User: The target is D-3-phosphoglycerate dehydrogenase from Bacillota: MIVLKDQELIESLQGKEICMIGYDPVTADVIKKSADVKLILSVRDGPEENIDLDACTAAGIPVISSAGRCATSVAEFTFLMMLLLARPMVPVIEKIRCEGWTRENSGELRSMYAHKSTELYNKNLGIIGFGRNAKSLSVLADAFGMHVNAYDPYVSEESMAEFRVKKMSLQQVVKTADYIIVLARLTEETEGILSRELIFSMKPTASIVNTGRARLVDGDAILDALEQNRIRSAALDVHSPEPLGALGENRIYNIPEDRLIITSHAAGVTEERSWHQYQLLYQQLMEYFEGIIPDGCVNKSVFHTPQFKERGGKYFGINKK
The starting design is a 63-residue minibinder: MKTYKIDEFLKDLKAFLKDIGLDDIEEIKAEKVKEDEEKVAIRVDIEYNGYTIAIFFDEPKER

A model of the two together, with the target as the first chain:
């Protein structure tokens, strides 16, 4: 990765008011010396890793992230994981390719999925965090005839009802779910939100899918619950640490593959990935021009500062009808 | 100089802009602003409705 830093970035920002930034380090000094910049759009989910948000806020510059840029891809992958947990076909597919399908092995093949397969229809989907990814997932789940319930303290019952989603408390979502999906943003408040106590309160027939962030869940508690048959199954795309290491280096590899699907942080990786970030940022730029504070703004306090009026506020609501 | 895949990026950018309905783009310019042995840093400037939107990214060099 090649980035502009310090004077290189300052020079390149001269005369640029609206800037879509990748990984370039936007420090306090860069902001101080780049007076033309009024709005920053970050192609990153976590722009604080390279952009000094406090300095931007002090200067009156909103920073809008591409959080949820992979919403379609993540929703589809999450649903794939749910289907693979419901229909344990991966071992069957592999066995047929290795051995064929014969009269002699038909019974063994059938035993690999009989009494282990279920339908998603009429099942409860519990979603923790109801942002852009969760909204996309709820549309898919509704089409399959699932009952979708969600917990998000910052999303109203009315807003969820627009997606045919029932707002519930965290405890009720977890206790009633057949599938728990964790899609909350990782914050100090949400770290470990799917706790050991909550995991052990799930229905023993229920499953967990984590395509969000590893630190949202108690990973060891998931493994303990699987070992104790306290939950049915899990699919984990995100891990702590990443990578997991070699066989024998992590207990996760000891859980049978029909109880635990392990993937390599693949949910957002599609041919469309490079485009989704720009598409989402541009949609939010249009919202900004219409005077709507974009959901992806990571320093929303900037909108209440006097500096904002003279800086980012120049273009906020300029197209408001 | 290698292509730096600028043409591929501009193709994808044009498709994105068409998809969202920005037919009023006045000008698009791309500039190589830095390079090393493996990659090139690019700034794309879009003139739209009196604004300049600057996009900063990098691409591998074509081999």
């Amino acid at each position: 990765m090649i980035v502009l830093k310090d004077q290189e970035l300052i020079e390149s920002l001269q005369g640029k008011e609206i800037c879509m930034i990748g990984y370039d380090p936007v420090t306090a000094d860069v902001i101080k010396k780049s007076a033309d910049v009024k709005l920053i759009l970050s192609v990153r989910d976590g722009p604080e890793e390279n952009i000094d948000l406090d300095a931007c806020t002090a200067a009156g510059i909103p920073v809008i992230s591409s959080a949820g840029r992979c919403a379609t891809s993540v929703a589809e992958f999450t649903f794939l994981m749910m289907l693979l947990l419901a229909r344990p076909m991966v071992p069957v597919i592999e066995k047929i390719r290795c051995e064929g399908w014969t009269r002699e092995n038909s019974g063994e093949l059938r035993s690999m999925y009989a009494h282990k397969s279920t339908e998603l229809y009429n099942k409860n989907l519990g979603i923790i965090g109801f942002g852009r990814n969760a909204k996309s997932l709820s549309v898919l789940a509704d089409a399959f005839g699932m009952h979708v319930n969600a917990y998000d303290p910052y999303v109203s019952e009315e807003s969820m009802a627009e997606f045919r989603v029932k707002k519930m408390s965290l405890q009720q979502v977890v206790k009633t779910a057949d599938y728990i999906i964790v899609l909350a943003r990782l914050t100090e408040e949400t770290e470990g939100i799917l706790s050991r106590e909550l995991i052990f309160s799930m229905k023993p027939t229920a499953s967990i899918v984590n395509t969000g962030r590893a630190r949202l869940v108690d990973g060891d508690a998931i493994l303990d619950a699987l070992e104790q048959n306290r939950i049915r199954s899990a699919a984990l795309d995100v891990h702590s640490p990443e990578p997991l290491g070699a066989l024998g280096e992590n207990r996760i590899y000891n859980i049978p593959e029909d109880r635990l699907i392990i993937t390599s942080h693949a949910a957002g990786v599609t041919e469309e990935r490079s485009w989704h970030q720009y598409q989402l940022l541009y949609q939010q730029l249009m919202e900004y021009f219409e005077g709507i504070i974009p959901d992806g703004c990571v320093n929303k306090s900037v909108f209440h500062t006097p500096q904002f009026k003279e800086r980012g506020g120049k273009y906020f609501g300029i197209n408001k009808k | 100089m290698k292509t730096y895949k600028i043409d591929e990026f501009l193709k994808d950018l044009k498709a994105f802009l068409k998809d969202i309905g920005l037919d009023d783009i006045e000008e698009i310019k791309a500039e190589k602003v830095k390079e090393d042995e493996e990659k090139v840093a690019i700034r794309v400037d879009i003139e739209y409705n009196g604004y300049t939107i600057a996009i900063f990214f990098d691409e591998p060099k074509e081999r």
Where does it sit?

Advisor: Its third strand pairs with the target's strand around I18 and M20. Its first two strands meet the target's N-terminal region, and its helix lies against the target's W275, Y278 and Y282. Every structure and outcome here is computed, and none is measured.

User: Does the L13->Y + K39->M + A41->L mutant bind more tightly or more loosely than the start?

Advisor: More tightly, by prediction, so it becomes the baseline. On the binder's helix, Y13 keeps leucine's contact with the target's W275 and adds a hydrogen bond to its Y282. On the second strand, L41 reaches the target's I2, V3 and L4, where alanine meets only I2, while M39 keeps I2 and gives up M1. Fuller hydrophobic packing may help, but the replacements share the credit.

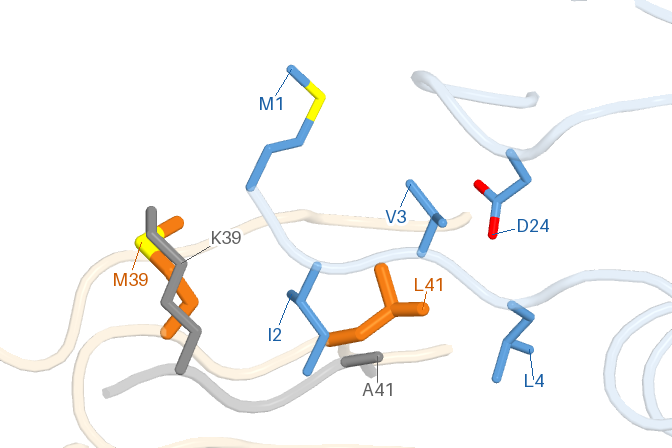
A41->L and K39->M beside the target's M1, I2, V3 and L4, with old side chains gray, new ones orange and target residues blue. Here and below, any dashes link polar atoms that lie close in one sampled model; the text counts only contacts that most of the models share.

User: Is D45->E + D58->I better or worse than the baseline?

Advisor: Worse; predicted binding drops. On the second strand, E45 forms a salt bridge with the target's K16, which aspartate only grazes in this baseline. On the third, I58 rests on the target's M1 and I2, also just grazed before. The binder's I20 and M39 lose contacts, but the contacts give no clear explanation for the drop.

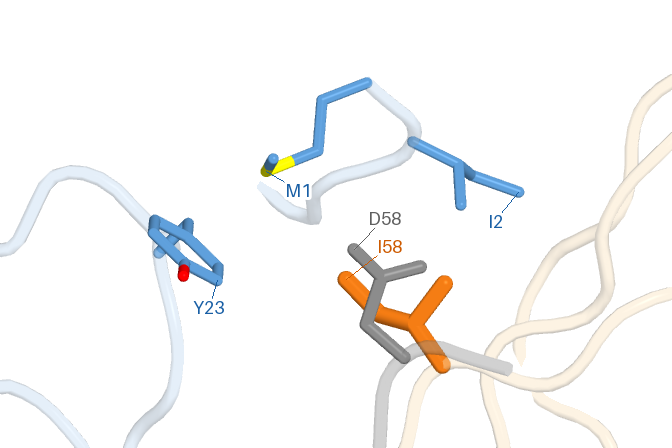
D58->I with the target's M1, I2 and Y23.

User: Is D45->A + Y48->L a neutral change?

Advisor: No, it is predicted to be detrimental. A45 has no charge to offer the target's K16 and makes no lasting contact. At the binder's position 48, also on the second strand, tyrosine lies against the target's M286 and F289, while the smaller leucine only brushes them. Either loss could matter.

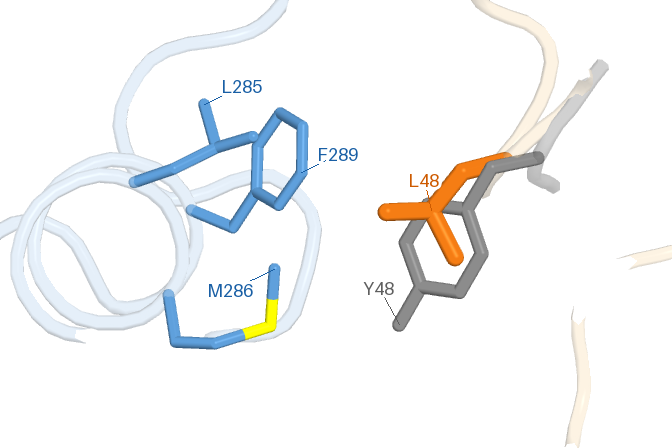
Y48->L with the target's L285, M286 and F289.

User: Is Y13->H + L41->A going to bind worse?

Advisor: No, about equally in the model, so the baseline stays. H13 loses tyrosine's hold on the target's W275 and Y282, and A41 hardly reaches its I2. The binder's I53 and D58 gain contacts, which may compensate. Neither Y13 nor L41 looks indispensable.

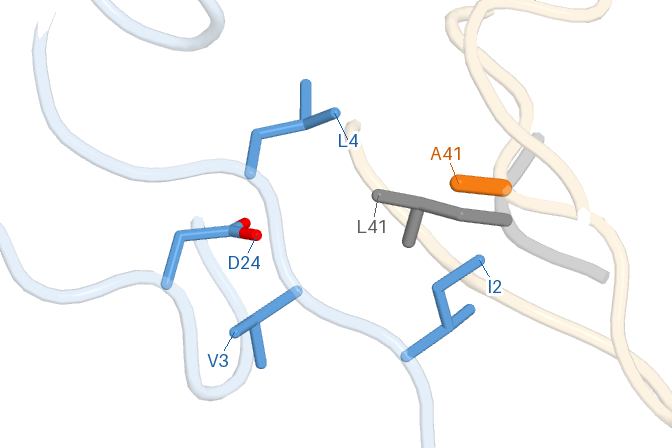
L41->A with the target's I2, V3, L4 and D24.

User: What is the expected effect of V33->A + I53->S + I55->R?

Advisor: It is expected to diminish binding. On the first strand, A33 lets go of the target's L4. On the third, S53 nearly loses the target's I18, and R55 keeps its M20 but loses Y278. Shrinking hydrophobic side chains or making them polar probably suits these greasy surfaces poorly, though no single replacement can be blamed.

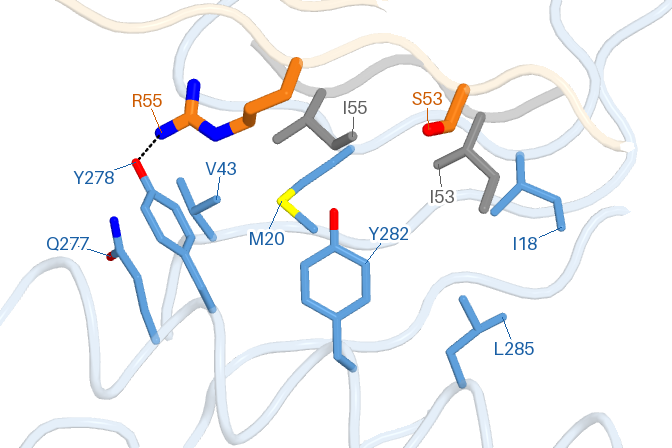
I55->R and I53->S with the target's I18, M20, Y278 and Y282.

User: Does T52->D + I55->V raise, lower or preserve binding?

Advisor: It raises predicted binding, and this mutant becomes the baseline. On the third strand, D52 keeps threonine's backbone hydrogen bonds with the target's E17 and I18, loses contact with its K16, and puts a negative charge near E17. V55 covers the target's M20 and Y278, as isoleucine does. These contacts don't account for the gain.

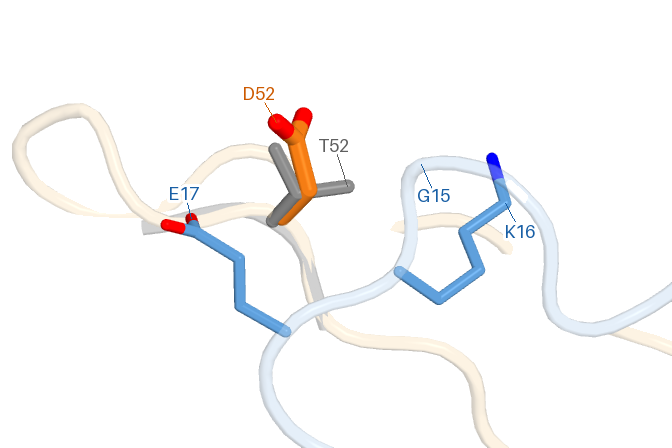
T52->D with the target's G15, K16 and E17.

User: Does L41->F + Y48->L bind more tightly or more loosely?

Advisor: Neither; it is predicted to bind about as well, and is not kept. F41 retains the target's I2, V3 and L4 and extends to its D24. L48 again gives up tyrosine's packing on the target's M286 and F289. Since Y48->L is tolerated here, D45->A may explain the earlier drop, although the backgrounds differ.

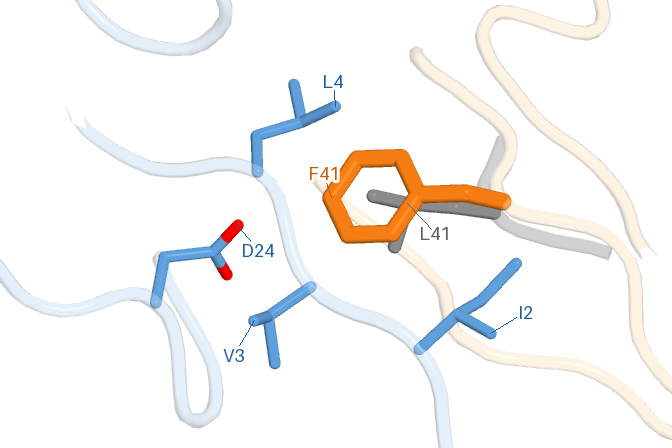
L41->F with the target's I2, V3, L4 and D24.

User: I'm deciding whether to order R43->W + D52->Q. Is it better or worse?

Advisor: Much worse; predicted binding falls sharply. On the second strand, R43 hydrogen-bonds to the side chain and backbone of the target's S12, despite the like charge of K16 nearby. Tryptophan leans on K16 but makes neither bond. Q52 loses the backbone pairing with the target's E17 and I18. Losing these polar links plausibly outweighs relief from charge repulsion.

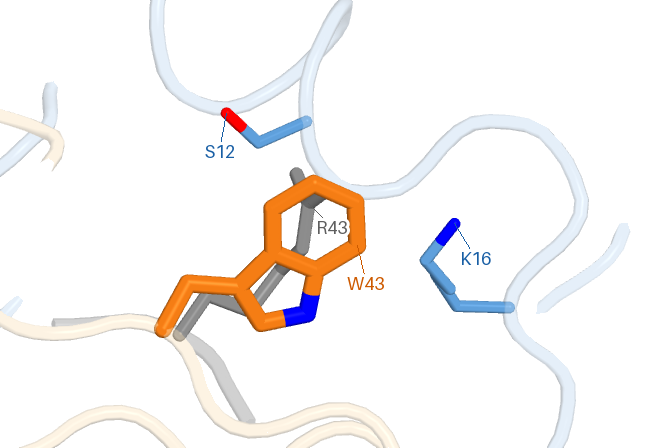
R43->W with the target's S12 and K16.

User: Is F16->M + F56->N neutral?

Advisor: No, it is predicted to be strongly detrimental. On the helix, M16 keeps phenylalanine's contacts with the target's W275, Y278 and Q279. On the third strand, N56 retains backbone pairing with the target's M20 but loses the ring's packing against S12, L13 and I21. That vacated surface is the likelier cause, though the replacements aren't separated.

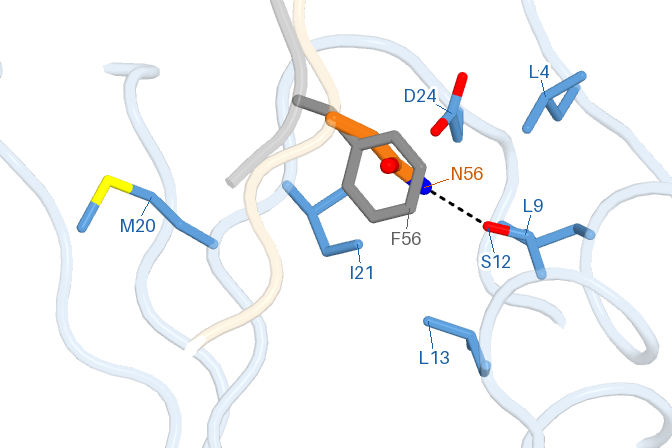
F56->N with the target's S12, L13, M20 and I21.

User: Is L41->F + D52->S going to bind worse?

Advisor: No, about equally by prediction, and the baseline stands. F41 again adds the target's D24 to leucine's contacts. S52 loses the backbone bonds to the target's E17 and I18, along with aspartate's charge. That pairing thus seems dispensable, which points toward R43->W as the main cost in its mutant.

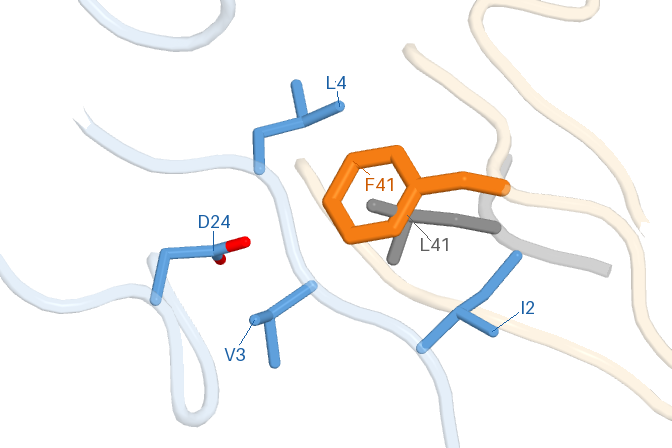
L41->F near the target's I2, V3, L4 and D24.

User: What is the expected effect of K34->F + G50->R?

Advisor: It is expected to diminish binding greatly. On the first strand, K34 forms a salt bridge with the target's E8, hydrogen-bonds to its V3 backbone and lies along I2 and L4. Phenylalanine keeps only I2. In a binder loop, G50 grazes the target's E17, while arginine finds no stable partner. The lost lysine bonds are a likely cause, but replacing glycine could also strain the turn.

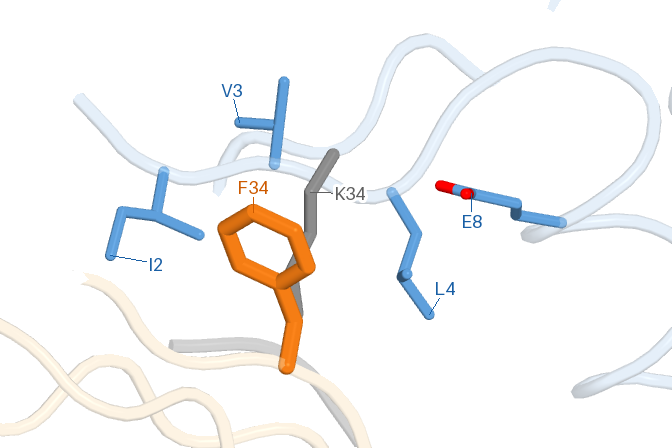
K34->F with the target's I2, V3, L4 and E8.

User: Does Y51->I + F56->Y raise, lower or preserve binding?

Advisor: It raises it in the model, making this the baseline. On the third strand, I51 keeps the target's F289 and Y315 and trades I318 for I18. Y56 preserves phenylalanine's packing on the target's S12, L13 and I21, and adds hydrogen bonds to the side chain and backbone of S12. A ring with a polar tip seems to suit this partly polar patch, though I51 may contribute too.

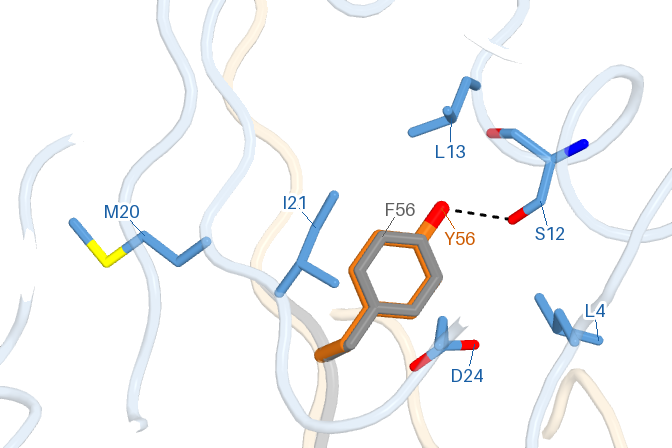
F56->Y with the target's S12, L13, M20 and I21.

User: Does V33->F + Y56->S bind more tightly or more loosely?

Advisor: More loosely, by prediction. F33 keeps valine's contact with the target's L4 and adds S12. S56 holds its backbone bonds but loses the packing on the target's S12, L13 and I21 and both bonds to S12. As with asparagine, a small polar side chain seems unable to stand in for the ring.

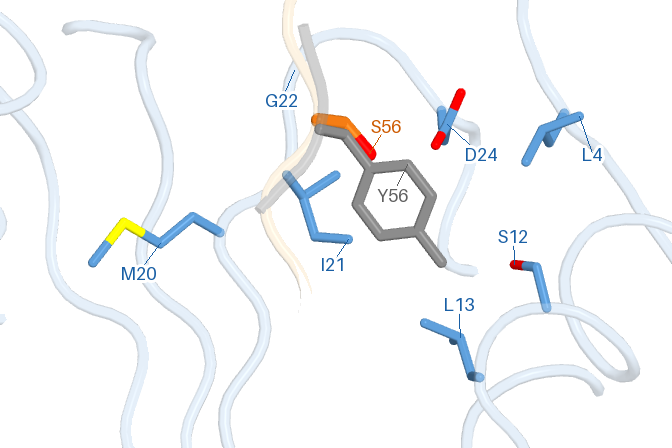
Y56->S with the target's S12, L13, M20 and I21.

User: Is E35->L + I51->W better or worse?

Advisor: Much worse by prediction, and the model no longer places the binder reliably. In the baseline, E35 on the first strand scarcely meets the target's I2, while I51 nestles against its I18, F289 and Y315. Tryptophan may be too bulky for a spot that accepts tyrosine and isoleucine, but without a dependable pose that is a guess.

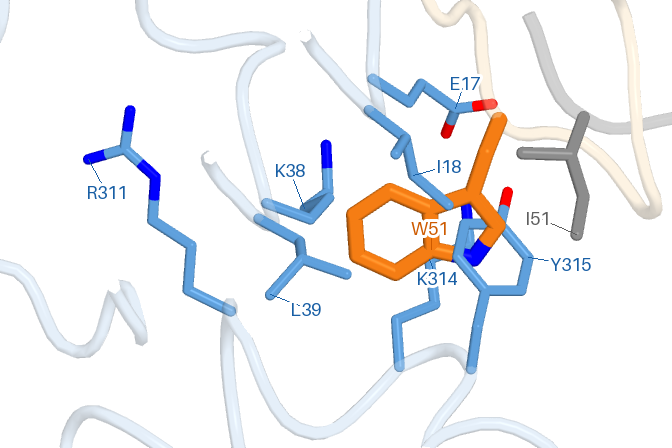
I51->W, laid onto the earlier design's pose, with the target's E17, I18, K314 and Y315.

User: Which design is best overall?

Advisor: The one carrying L13->Y + K39->M + A41->L + Y51->I + T52->D + I55->V + F56->Y. It is predicted to bind far better than the start, with a confidently modelled interface.
Its sequence is: MKTYKIDEFLKDYKAFLKDIGLDDIEEIKAEKVKEDEEMVLIRVDIEYNGIDIAVYFDEPKER

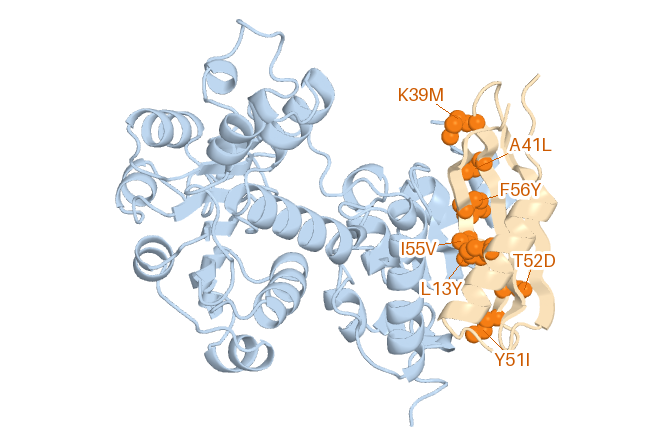
The final complex, with the target pale blue, the binder pale orange and side chains that differ from the start as orange spheres.

User: What does this target want from a binder?

Advisor: The predictions favor a third strand that pairs with the target's I18 and M20 and presents hydrophobic side chains at 51, 53 and 55. They favor an aromatic ring at binder position 56 over the target's L13 and I21, with tyrosine also bonding to S12. Binder K34 supplies a positive charge for the target's E8, and R43 donates hydrogen bonds to its S12. Binder D45 faces the target's K16, and both mutants replacing it fare worse. The helix covers the target's W275, Y278 and Y282 with aromatic and aliphatic side chains, while binder positions 13, 41, 48 and 52 allow some variation.

The predictions argue against small polar residues at 56, aromatics in place of K34 or R43, polar or charged residues at 53 and 55, and possibly tryptophan at 51. Each of these preferences is inferred from replacements made in combination.